# Mutating a minibinder against rat fatty acid binding protein 2

Target, fatty acid binding protein 2 from Rattus norvegicus: MAFDGTWKVDRNENYEKFMEKMGINVVKRKLGAHDNLKLTITQEGNKFTVKESSNFRNIDVVFELGVDFAYILGNCCHFTGTWTMEGNKLVGKFKRVDNGKELIAVREISGNELIQTYTYEGVEAKRIFKKE

Starting design, an 86-residue minibinder: ETLRERLLNLAERMIRLAEDLFDEFLDFISENNESISEDKTDEYIRAVGRAMLKAFEELEENGFEEEAEELADFYIEFSEAIERYQ

The two are predicted to dock like this:
């Protein structure tokens, strides 16, 4: 499946500004910007398993397309929402539990790169991963 | 010892341990004239990060944000230095 594999973060764009907009403190923003994140993605039909491995922790995320689930972003910020496939893009639409504000996440493949784009309260950030 | 003093002592000991381990790593490279694979340096950086995670959390939770930031700055500098040996 197109997203299957192990993807290591190569570079970030505007990620610290995004985390600041989310209310993530300076220590967590610094560590998050240098987290050496790997995503190991396995898709089986509509079910995705995304194993997140960073310098600081492992988190296993399992979701099914079109089915609401809960996710904690930045070890602080609780969201509920749903991933769907829109063409060849994986599109996540989430609401923050404590204030109802929307987070849009998009994952797409471009050559040997997985591009993850976040949009929150007018701030857009990208994390670009390369396949190992 | 107060809680504050115990937490700061823990963070300081972790910084010293990380520095000692990094010095041993540099000595090993120098003595063996070897380059270390990206997988091995990543494994080392991750191991240190996971060992330090509790210190970051405890310093933050107890209001020692400046000390937590200093520890985070050290970890980042340490990890970047290790990566240069890849």
């Amino acid at each position: 499946m197109a997203f299957d594999g192990t993807w290591k973060v190569d570079r970030n764009e505007n990620y610290e500004k995004f985390m600041e907009k989310m209310g993530i403190n300076v220590v967590k923003r610094k560590l998050g910007a240098h987290d050496n994140l790997k995503l190991t993605i396995t898709q089986e039909g509509n079910k995705f398993t995304v194993k997140e491995s960073s310098n600081f922790r492992n988190i296993d995320v399992v979701f099914e397309l079109g089915v609401d689930f809960a996710y904690i972003l930045g070890n602080c910020c609780h969201f509920t929402g749903t991933w769907t496939m829109e063409g060849n893009k994986l599109v996540g639409k989430f609401k923050r539990v404590d204030n109802g504000k929307e987070l849009i996440a998009v994952r797409e493949i471009s050559g040997n790169e997985l591009i993850q784009t976040y949009t929150y309260e007018g701030v857009e950030a990208k994390r670009i991963f390369k396949k190992e | 010892e107060t809680l504050r003093e115990r937490l700061l002592n823990l963070a300081e000991r972790m910084i010293r341990l990380a520095e000692d381990l990094f010095d041993e790593f540099l000595d090993f490279i120098s003595e063996n004239n070897e380059s270390i694979s990206e997988d091995k340096t990543d494994e080392y950086i991750r191991a240190v990060g996971r060992a330090m995670l509790k210190a970051f959390e405890e310093l933050e939770e107890n209001g020692f944000e400046e000390e937590a930031e200093e520890l985070a700055d050290f970890y980042i500098e340490f990890s970047e230095a290790i990566e240069r040996y890849q």

The site has a helical part, where the target's V26, V27, K30, L31 and H34 offer nonpolar surface and a positive charge. It also takes in strands and loops, including the target's K8, N36 and the stretch from S53 to N58. The binder meets both parts with its helices 2 and 3.

All structures and outcomes here are model predictions, and experiments might show something different. Each trial mutates the reference, meaning the best design so far, and its mutations are carried forward only if the variant ranks better.

## Trial 1: F to W at position 56, E to K at position 60

In helix 2, the binder's F56 rests against target L31, while its E60 hydrogen-bonds to target N25 and touches V27. What follows from a larger ring and a reversed charge?

Result: The variant ranks far worse, and the model finds no reliable placement for it. Crowding or lost polar contact could be responsible, but this pair cannot separate them.

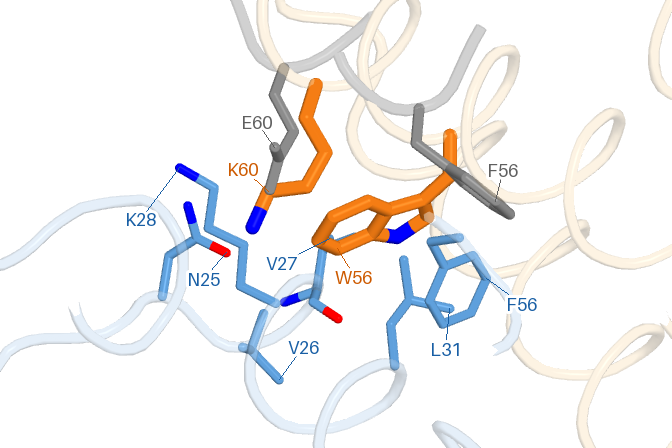
F to W at position 56 and E to K at position 60, overlaid on the reference pose, with old side chains gray, new ones orange, and target N25, V26, V27, K28, L31 and F56 blue. Here and below, any dashes link polar atoms that lie close in one sampled model; the discussion ignores those that don't recur across predictions.

## Trial 2: I to N at position 76

The binder's I76, in helix 3, lies against target K30 and H34. How does a polar residue of similar size fare?

Result: Predicted affinity falls sharply, and no dependable binding mode emerges. An amide is probably a poor substitute for the nonpolar surface that meets the lysine's carbon chain and the histidine ring.

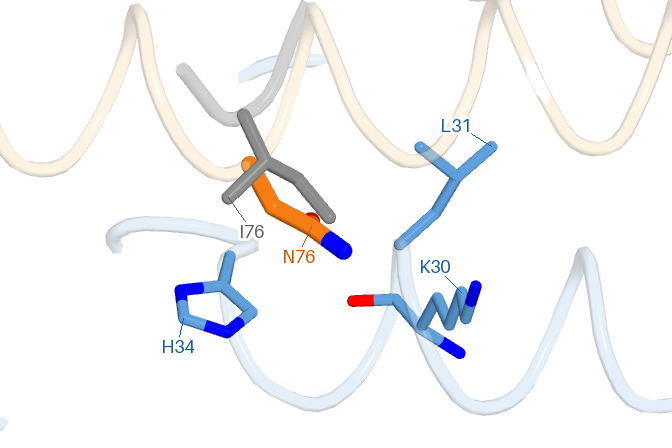
I to N at position 76, overlaid on the reference pose beside target K30, L31 and H34.

## Trial 3: D to N at position 39

The binder's D39, in helix 2, makes no lasting contact with the target. What does removing its charge do?

Result: The mutation is predicted to be neutral and is not kept. N39 also stays clear of the target, which likely explains the indifference, although binder R46 gains a contact with target K38.

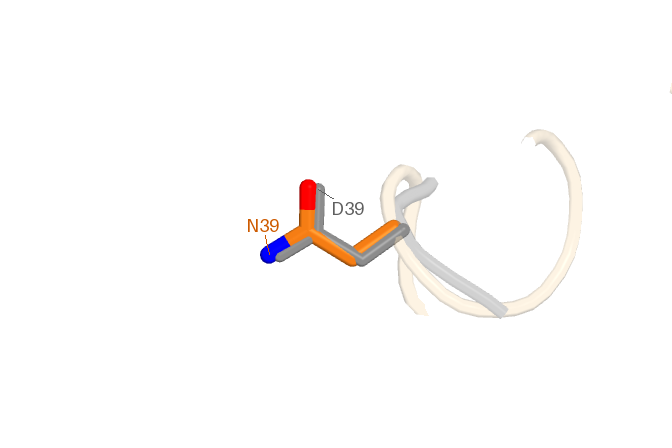
D to N at position 39, with no target residue near enough to draw.

## Trial 4: E to Y at position 38, Y to L at position 75

E38 in binder helix 2 forms a salt bridge with target K8. Y75 in helix 3 lies against target N55 and F56 and hydrogen-bonds to the former. What happens when both are replaced?

Result: This design scores far below the reference and cannot be placed with any certainty. It gives up both an acid and a hydrogen-bonding ring, and either loss might matter.

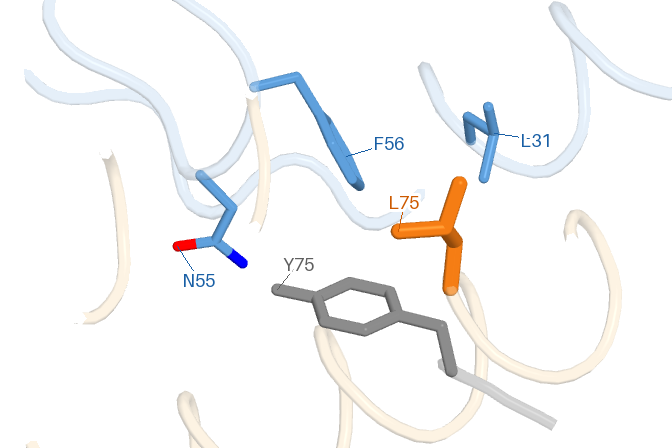
Y to L at position 75, with target L31, N55 and F56.

## Trial 5: E to K at position 80

The binder's E80, in helix 3, only grazes target H34. How does a positive charge fare here?

Result: The variant is predicted to bind worse. K80 still grazes H34, but the binder shifts. Its E38 and D42 lose their salt bridges to target K8, and its R46 trades the target's N36 backbone for R57 and N58. The reversal may disturb the wider charge balance, since the local contact explains little.

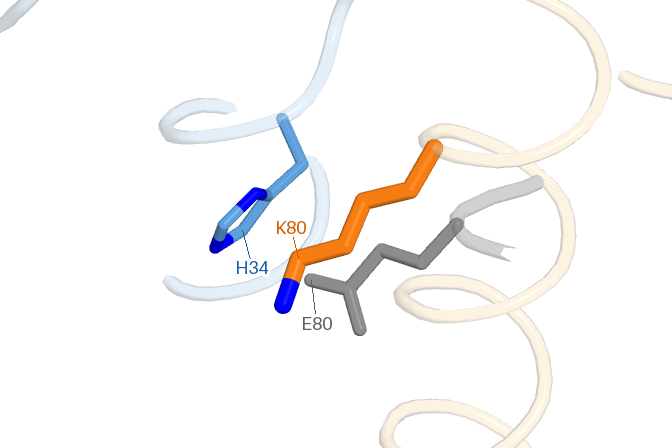
E to K at position 80, with target H34.

## Trial 6: F to L at position 56, E to K at position 60

Binder F56 touches target L31, and binder E60 meets target N25 and V27. What if lysine at 60 comes with a smaller, aliphatic residue at 56?

Result: The pair is predicted to be strongly deleterious, leaving no trustworthy pose. Lysine at 60, shared with trial 1, is a suspect, though neither trial isolates it.

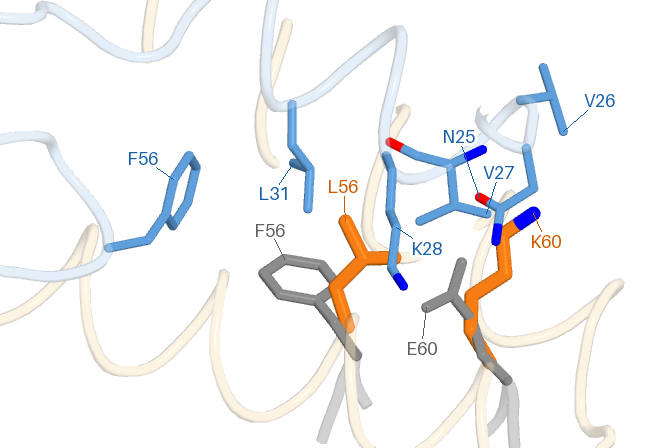
F to L at position 56 and E to K at position 60, overlaid on the reference pose near target N25, V27, K28 and L31.

## Trial 7: E to D at position 69, I to T at position 76

In binder helix 3, E69 touches target V26 and forms a salt bridge with K30, while I76 covers K30 and H34. How do two smaller side chains compare?

Result: They rank far worse, with no well-defined complex. A polar residue at 76 echoes trial 2, but the shorter acid may also struggle to reach K30.

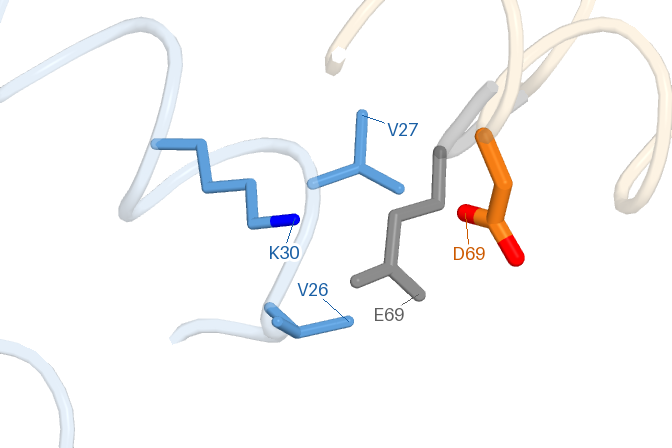
E to D at position 69, overlaid on the reference pose beside target V26, V27 and K30.

## Trial 8: G to A at position 49, E to A at position 57

Both binder residues sit in helix 2 and make only glancing contacts, G49 with target N55 and F56, and E57 with target R57 and N75. What do two alanines bring?

Result: Predicted affinity drops steeply, and the binder's placement becomes uncertain. A methyl group at 49 might crowd the target loop, or losing the acid might weaken attraction to R57.

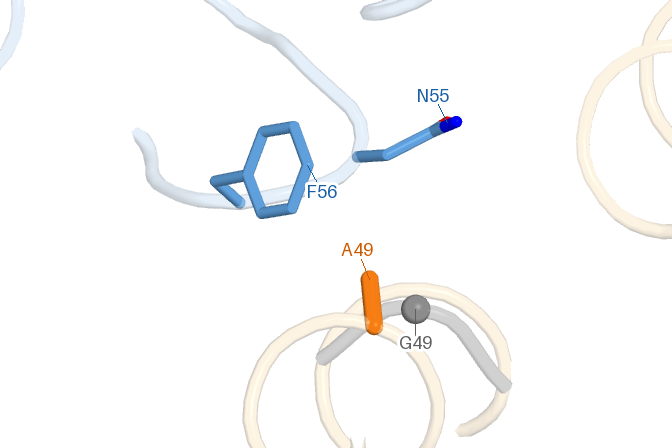
G to A at position 49, with target N55 and F56.

## Trial 9: F to I at position 56

The binder's F56 leans on target L31. What is the effect of a branched hydrophobic residue here, with nothing else changed?

Result: The variant scores far below the reference. I56 still meets L31, but the binder moves. Its Y75 reaches L31 and its S79 hydrogen-bonds to target N36 and N55, while the salt bridges to target K8 and the bond from binder R46 to N36 disappear. The ring's shape seems to matter beyond its hydrophobicity.

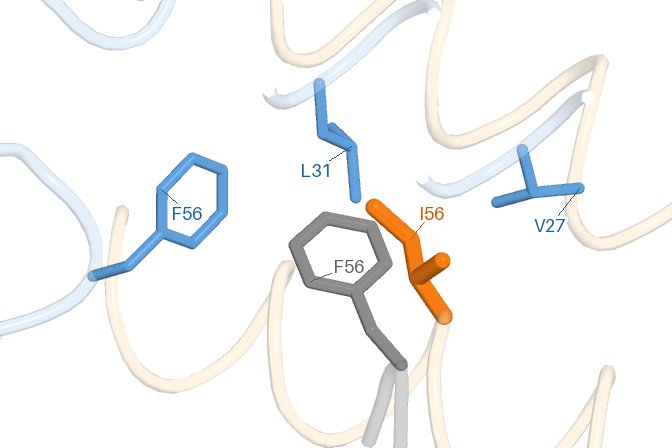
F to I at position 56, with target V27, L31 and F56.

## Trial 10: R to E at position 46, E to A at position 57

R46 in binder helix 2 hydrogen-bonds to the target backbone at N36, S53 and S54, but lies near the like charge of K38. Binder E57 skims target R57 and N75. How does an acid at 46 fare alongside alanine at 57?

Result: The design is predicted to bind far worse and has no credible pose. Glutamate cannot donate arginine's hydrogen bonds, a plausible cost, although alanine at 57 also appeared in trial 8 and may contribute.

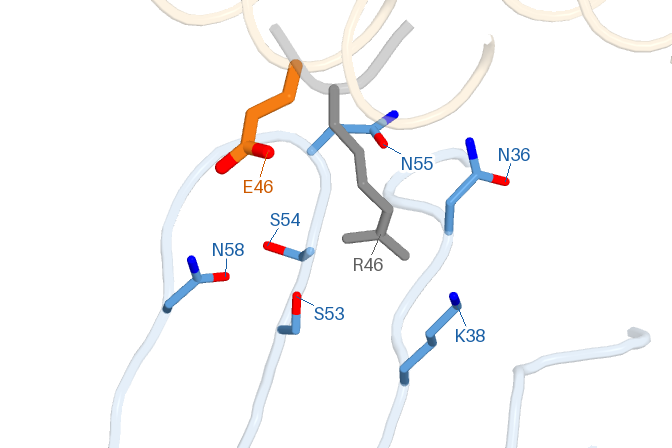
R to E at position 46, with target N36, K38, S53, S54, N55 and N58.

## Trial 11: Y to H at position 75

The binder's Y75 hydrogen-bonds to target N55 and rests on target F56. What happens with a smaller polar ring?

Result: This mutation alone is predicted to be highly deleterious, and the model cannot settle on a complex. Histidine probably lacks the reach and surface to serve both partners. Losing tyrosine could therefore explain trial 4 too.

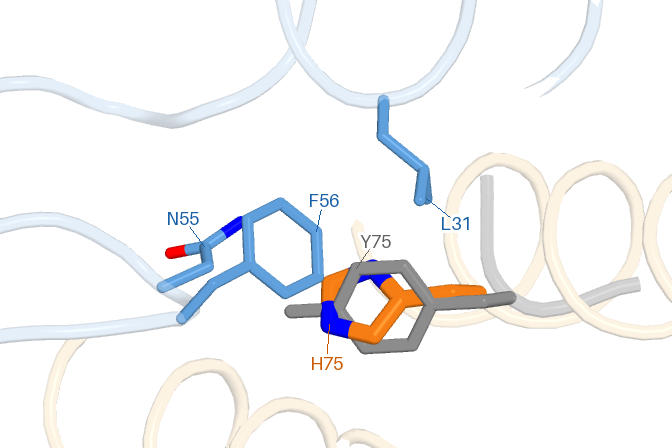
Y to H at position 75, with target L31, N55 and F56.

## Trial 12: R to T at position 46, G to T at position 49

Binder R46 reaches the target backbone around S53, and G49, a helical turn away, brushes target N55 and F56. What does threonine at both positions do?

Result: The variant ranks far worse, without a reliable binding mode. Threonine likely falls short of arginine's partners and may be bulky at 49, but neither position is tested alone.

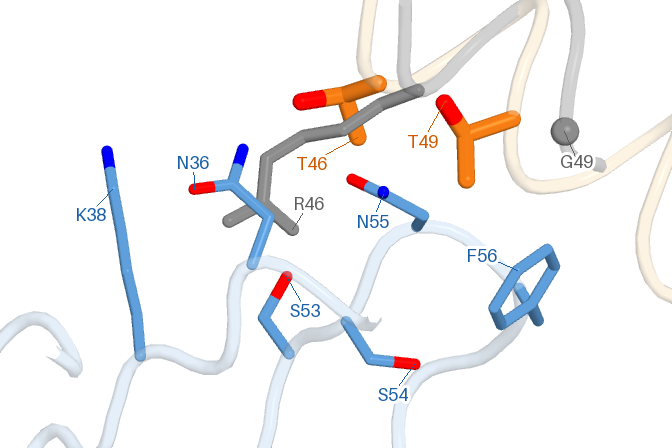
R to T at position 46 and G to T at position 49, overlaid on the reference pose near target N36, K38 and S53 to F56.

## Trial 13: D to Q at position 42

The binder's D42, in helix 2, forms a salt bridge with target K8. How does a longer, uncharged side chain compare?

Result: Predicted affinity falls. Q42 makes only faint contact with target K8 and N36, so the missing charge pair is the likely cause.

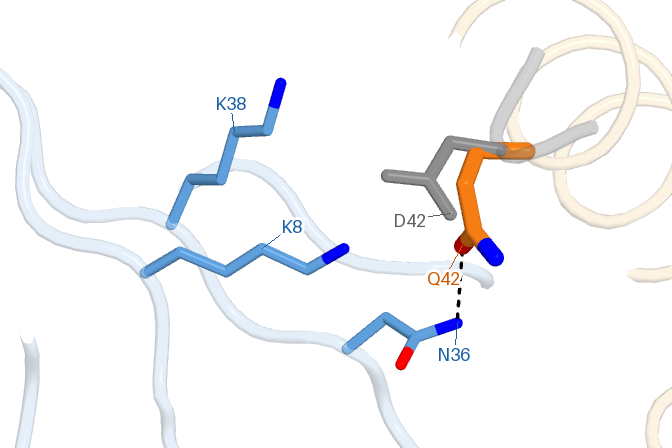
D to Q at position 42, with target K8, N36 and K38.

## Trial 14: D to E at position 23

D23 sits in binder helix 1 and has no persistent target contact. What comes of lengthening this acid by one carbon?

Result: The variant scores far above the reference and replaces it, so E23 is carried forward. E23 has no persistent target contact either, leaving the gain unexplained by contacts. Glutamate favors helices more than aspartate does and might steady the fold.

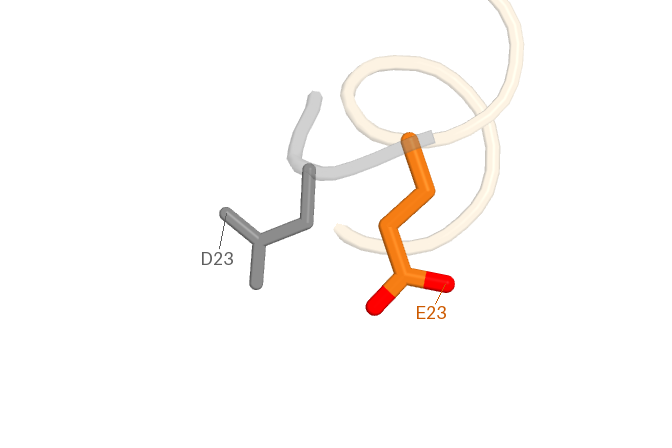
D to E at position 23, with no target residue near enough to draw.

## Trial 15: A to R at position 47, E to M at position 65

In the new reference, A47 in binder helix 2 has no regular target partner, and E65 in helix 3 lightly touches target N25, V26 and V27. How do arginine and methionine fare?

Result: The pair is predicted to be beneficial, and both join E23 in the reference. M65 settles against N25 and V27, while R47 finds no regular partner. Binder R50 gains a hydrogen bond to the target's N55 backbone, binder F56 meets target F56, and binder E57 forms a salt bridge with target R57. Binder R46 loses its packing against S54 and N55. Methionine plausibly suits the nonpolar V27, but the credit cannot be assigned to one mutation.

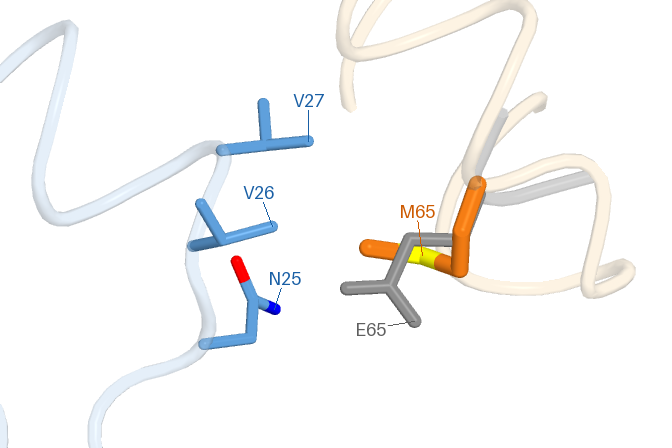
E to M at position 65, with target N25, V26 and V27.

## Trial 16: E to I at position 38

The binder's E38 pairs with the charge of target K8. What does a hydrophobic replacement do?

Result: Predicted affinity is about unchanged, and the reference keeps E38. I38 hardly reaches K8, suggesting that this salt bridge matters less than the one from binder D42.

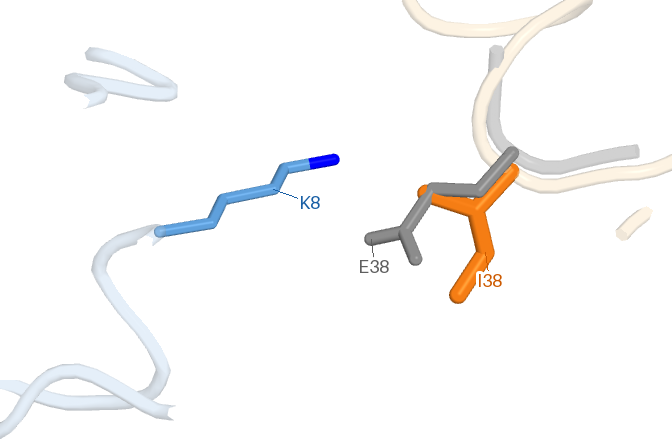
E to I at position 38, with target K8.

## Trial 17: E to K at position 60

Binder E60 now forms a salt bridge with target K28, besides meeting N25 and V27. What does reversing its charge do on its own?

Result: The design ranks far worse, and no convincing pose remains. Lysine probably repels K28 and cannot accept a hydrogen bond from N25. This mutation may have been enough to account for trials 1 and 6, though those use an earlier reference.

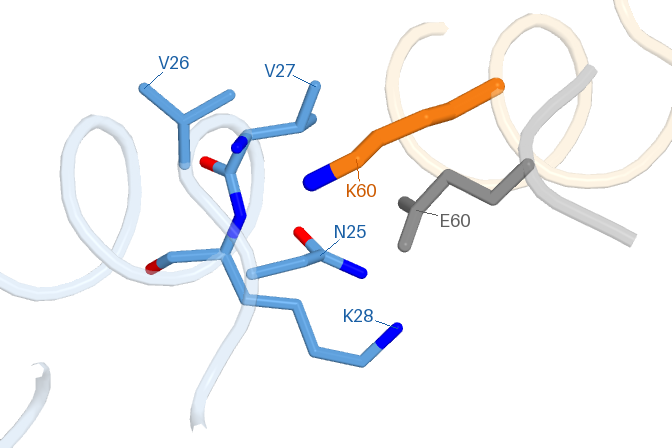
E to K at position 60, overlaid on the reference pose beside target N25, V26, V27 and K28.

## Trial 18: E to Y at position 60

The reference retains E60 and its contacts with target N25, V27 and K28. How does an uncharged aromatic residue compare?

Result: The variant is predicted to bind far worse. Y60 lies against N25 without the hydrogen bond or salt bridge. Elsewhere, binder D42 loses target K8 and N36, and binder D39 moves away from the like charge of target E132. Since both lysine and tyrosine rank poorly, the acid itself appears important.

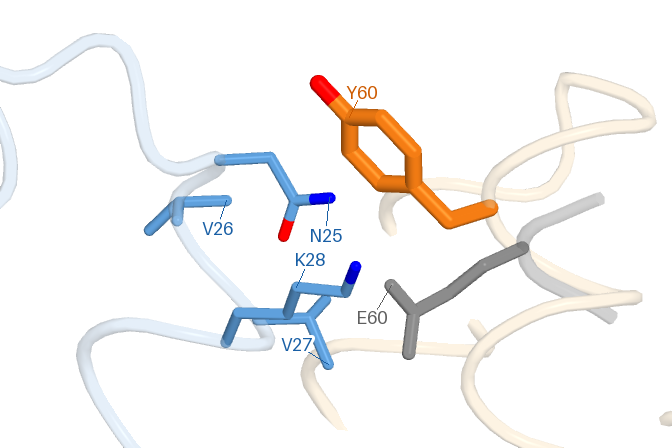
E to Y at position 60, with target N25, V26, V27 and K28.

## The final design

The best design comes from trial 15 and ranks far better than the start. It carries D to E at position 23, A to R at position 47 and E to M at position 65.

Final sequence: ETLRERLLNLAERMIRLAEDLFEEFLDFISENNESISEDKTDEYIRRVGRAMLKAFEELEENGFMEEAEELADFYIEFSEAIERYQ

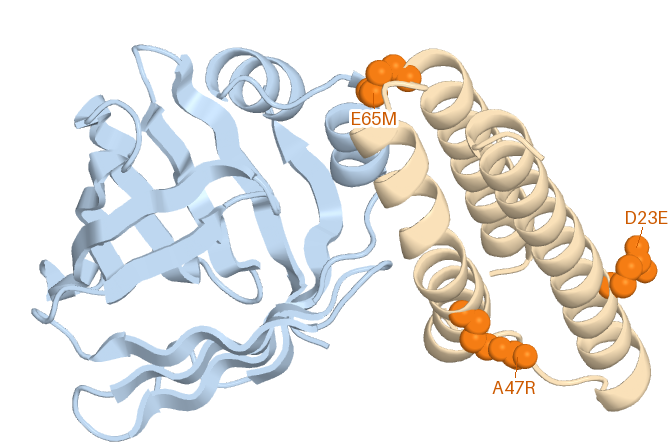
The final complex, with the target pale blue, the binder pale orange and side chains that differ from the start as orange spheres.

## What this target wants from a binder

The predictions favor acids facing the target's lysines. Single mutations support binder E60 beside K28 and N25, and D42 beside K8, whereas E38 appears replaceable. Binder E69 and D73 pair with target K30 in the model, but neither is tested alone.

They also favor well-fitted rings and nonpolar side chains on the binder: phenylalanine at 56 against target L31 and F56, tyrosine at 75 against target N55 and F56, and isoleucine at 76 against target K30 and H34. Methionine at 65 is favored in combination with arginine at 47, and glutamate at 23 is preferred to aspartate despite lacking a target partner.

Along the target's S53 to N58 stretch, binder R46 and R50 supply modelled hydrogen bonds, with G49, L53 and E57 close by. Keeping them is the cautious reading, since R46, G49 and E57 change only in paired mutations and the others are untested.

The predictions argue against removing the acid at 42 or 60, exchanging the rings at 56 and 75 for smaller side chains, making 76 polar, or placing lysine at 80.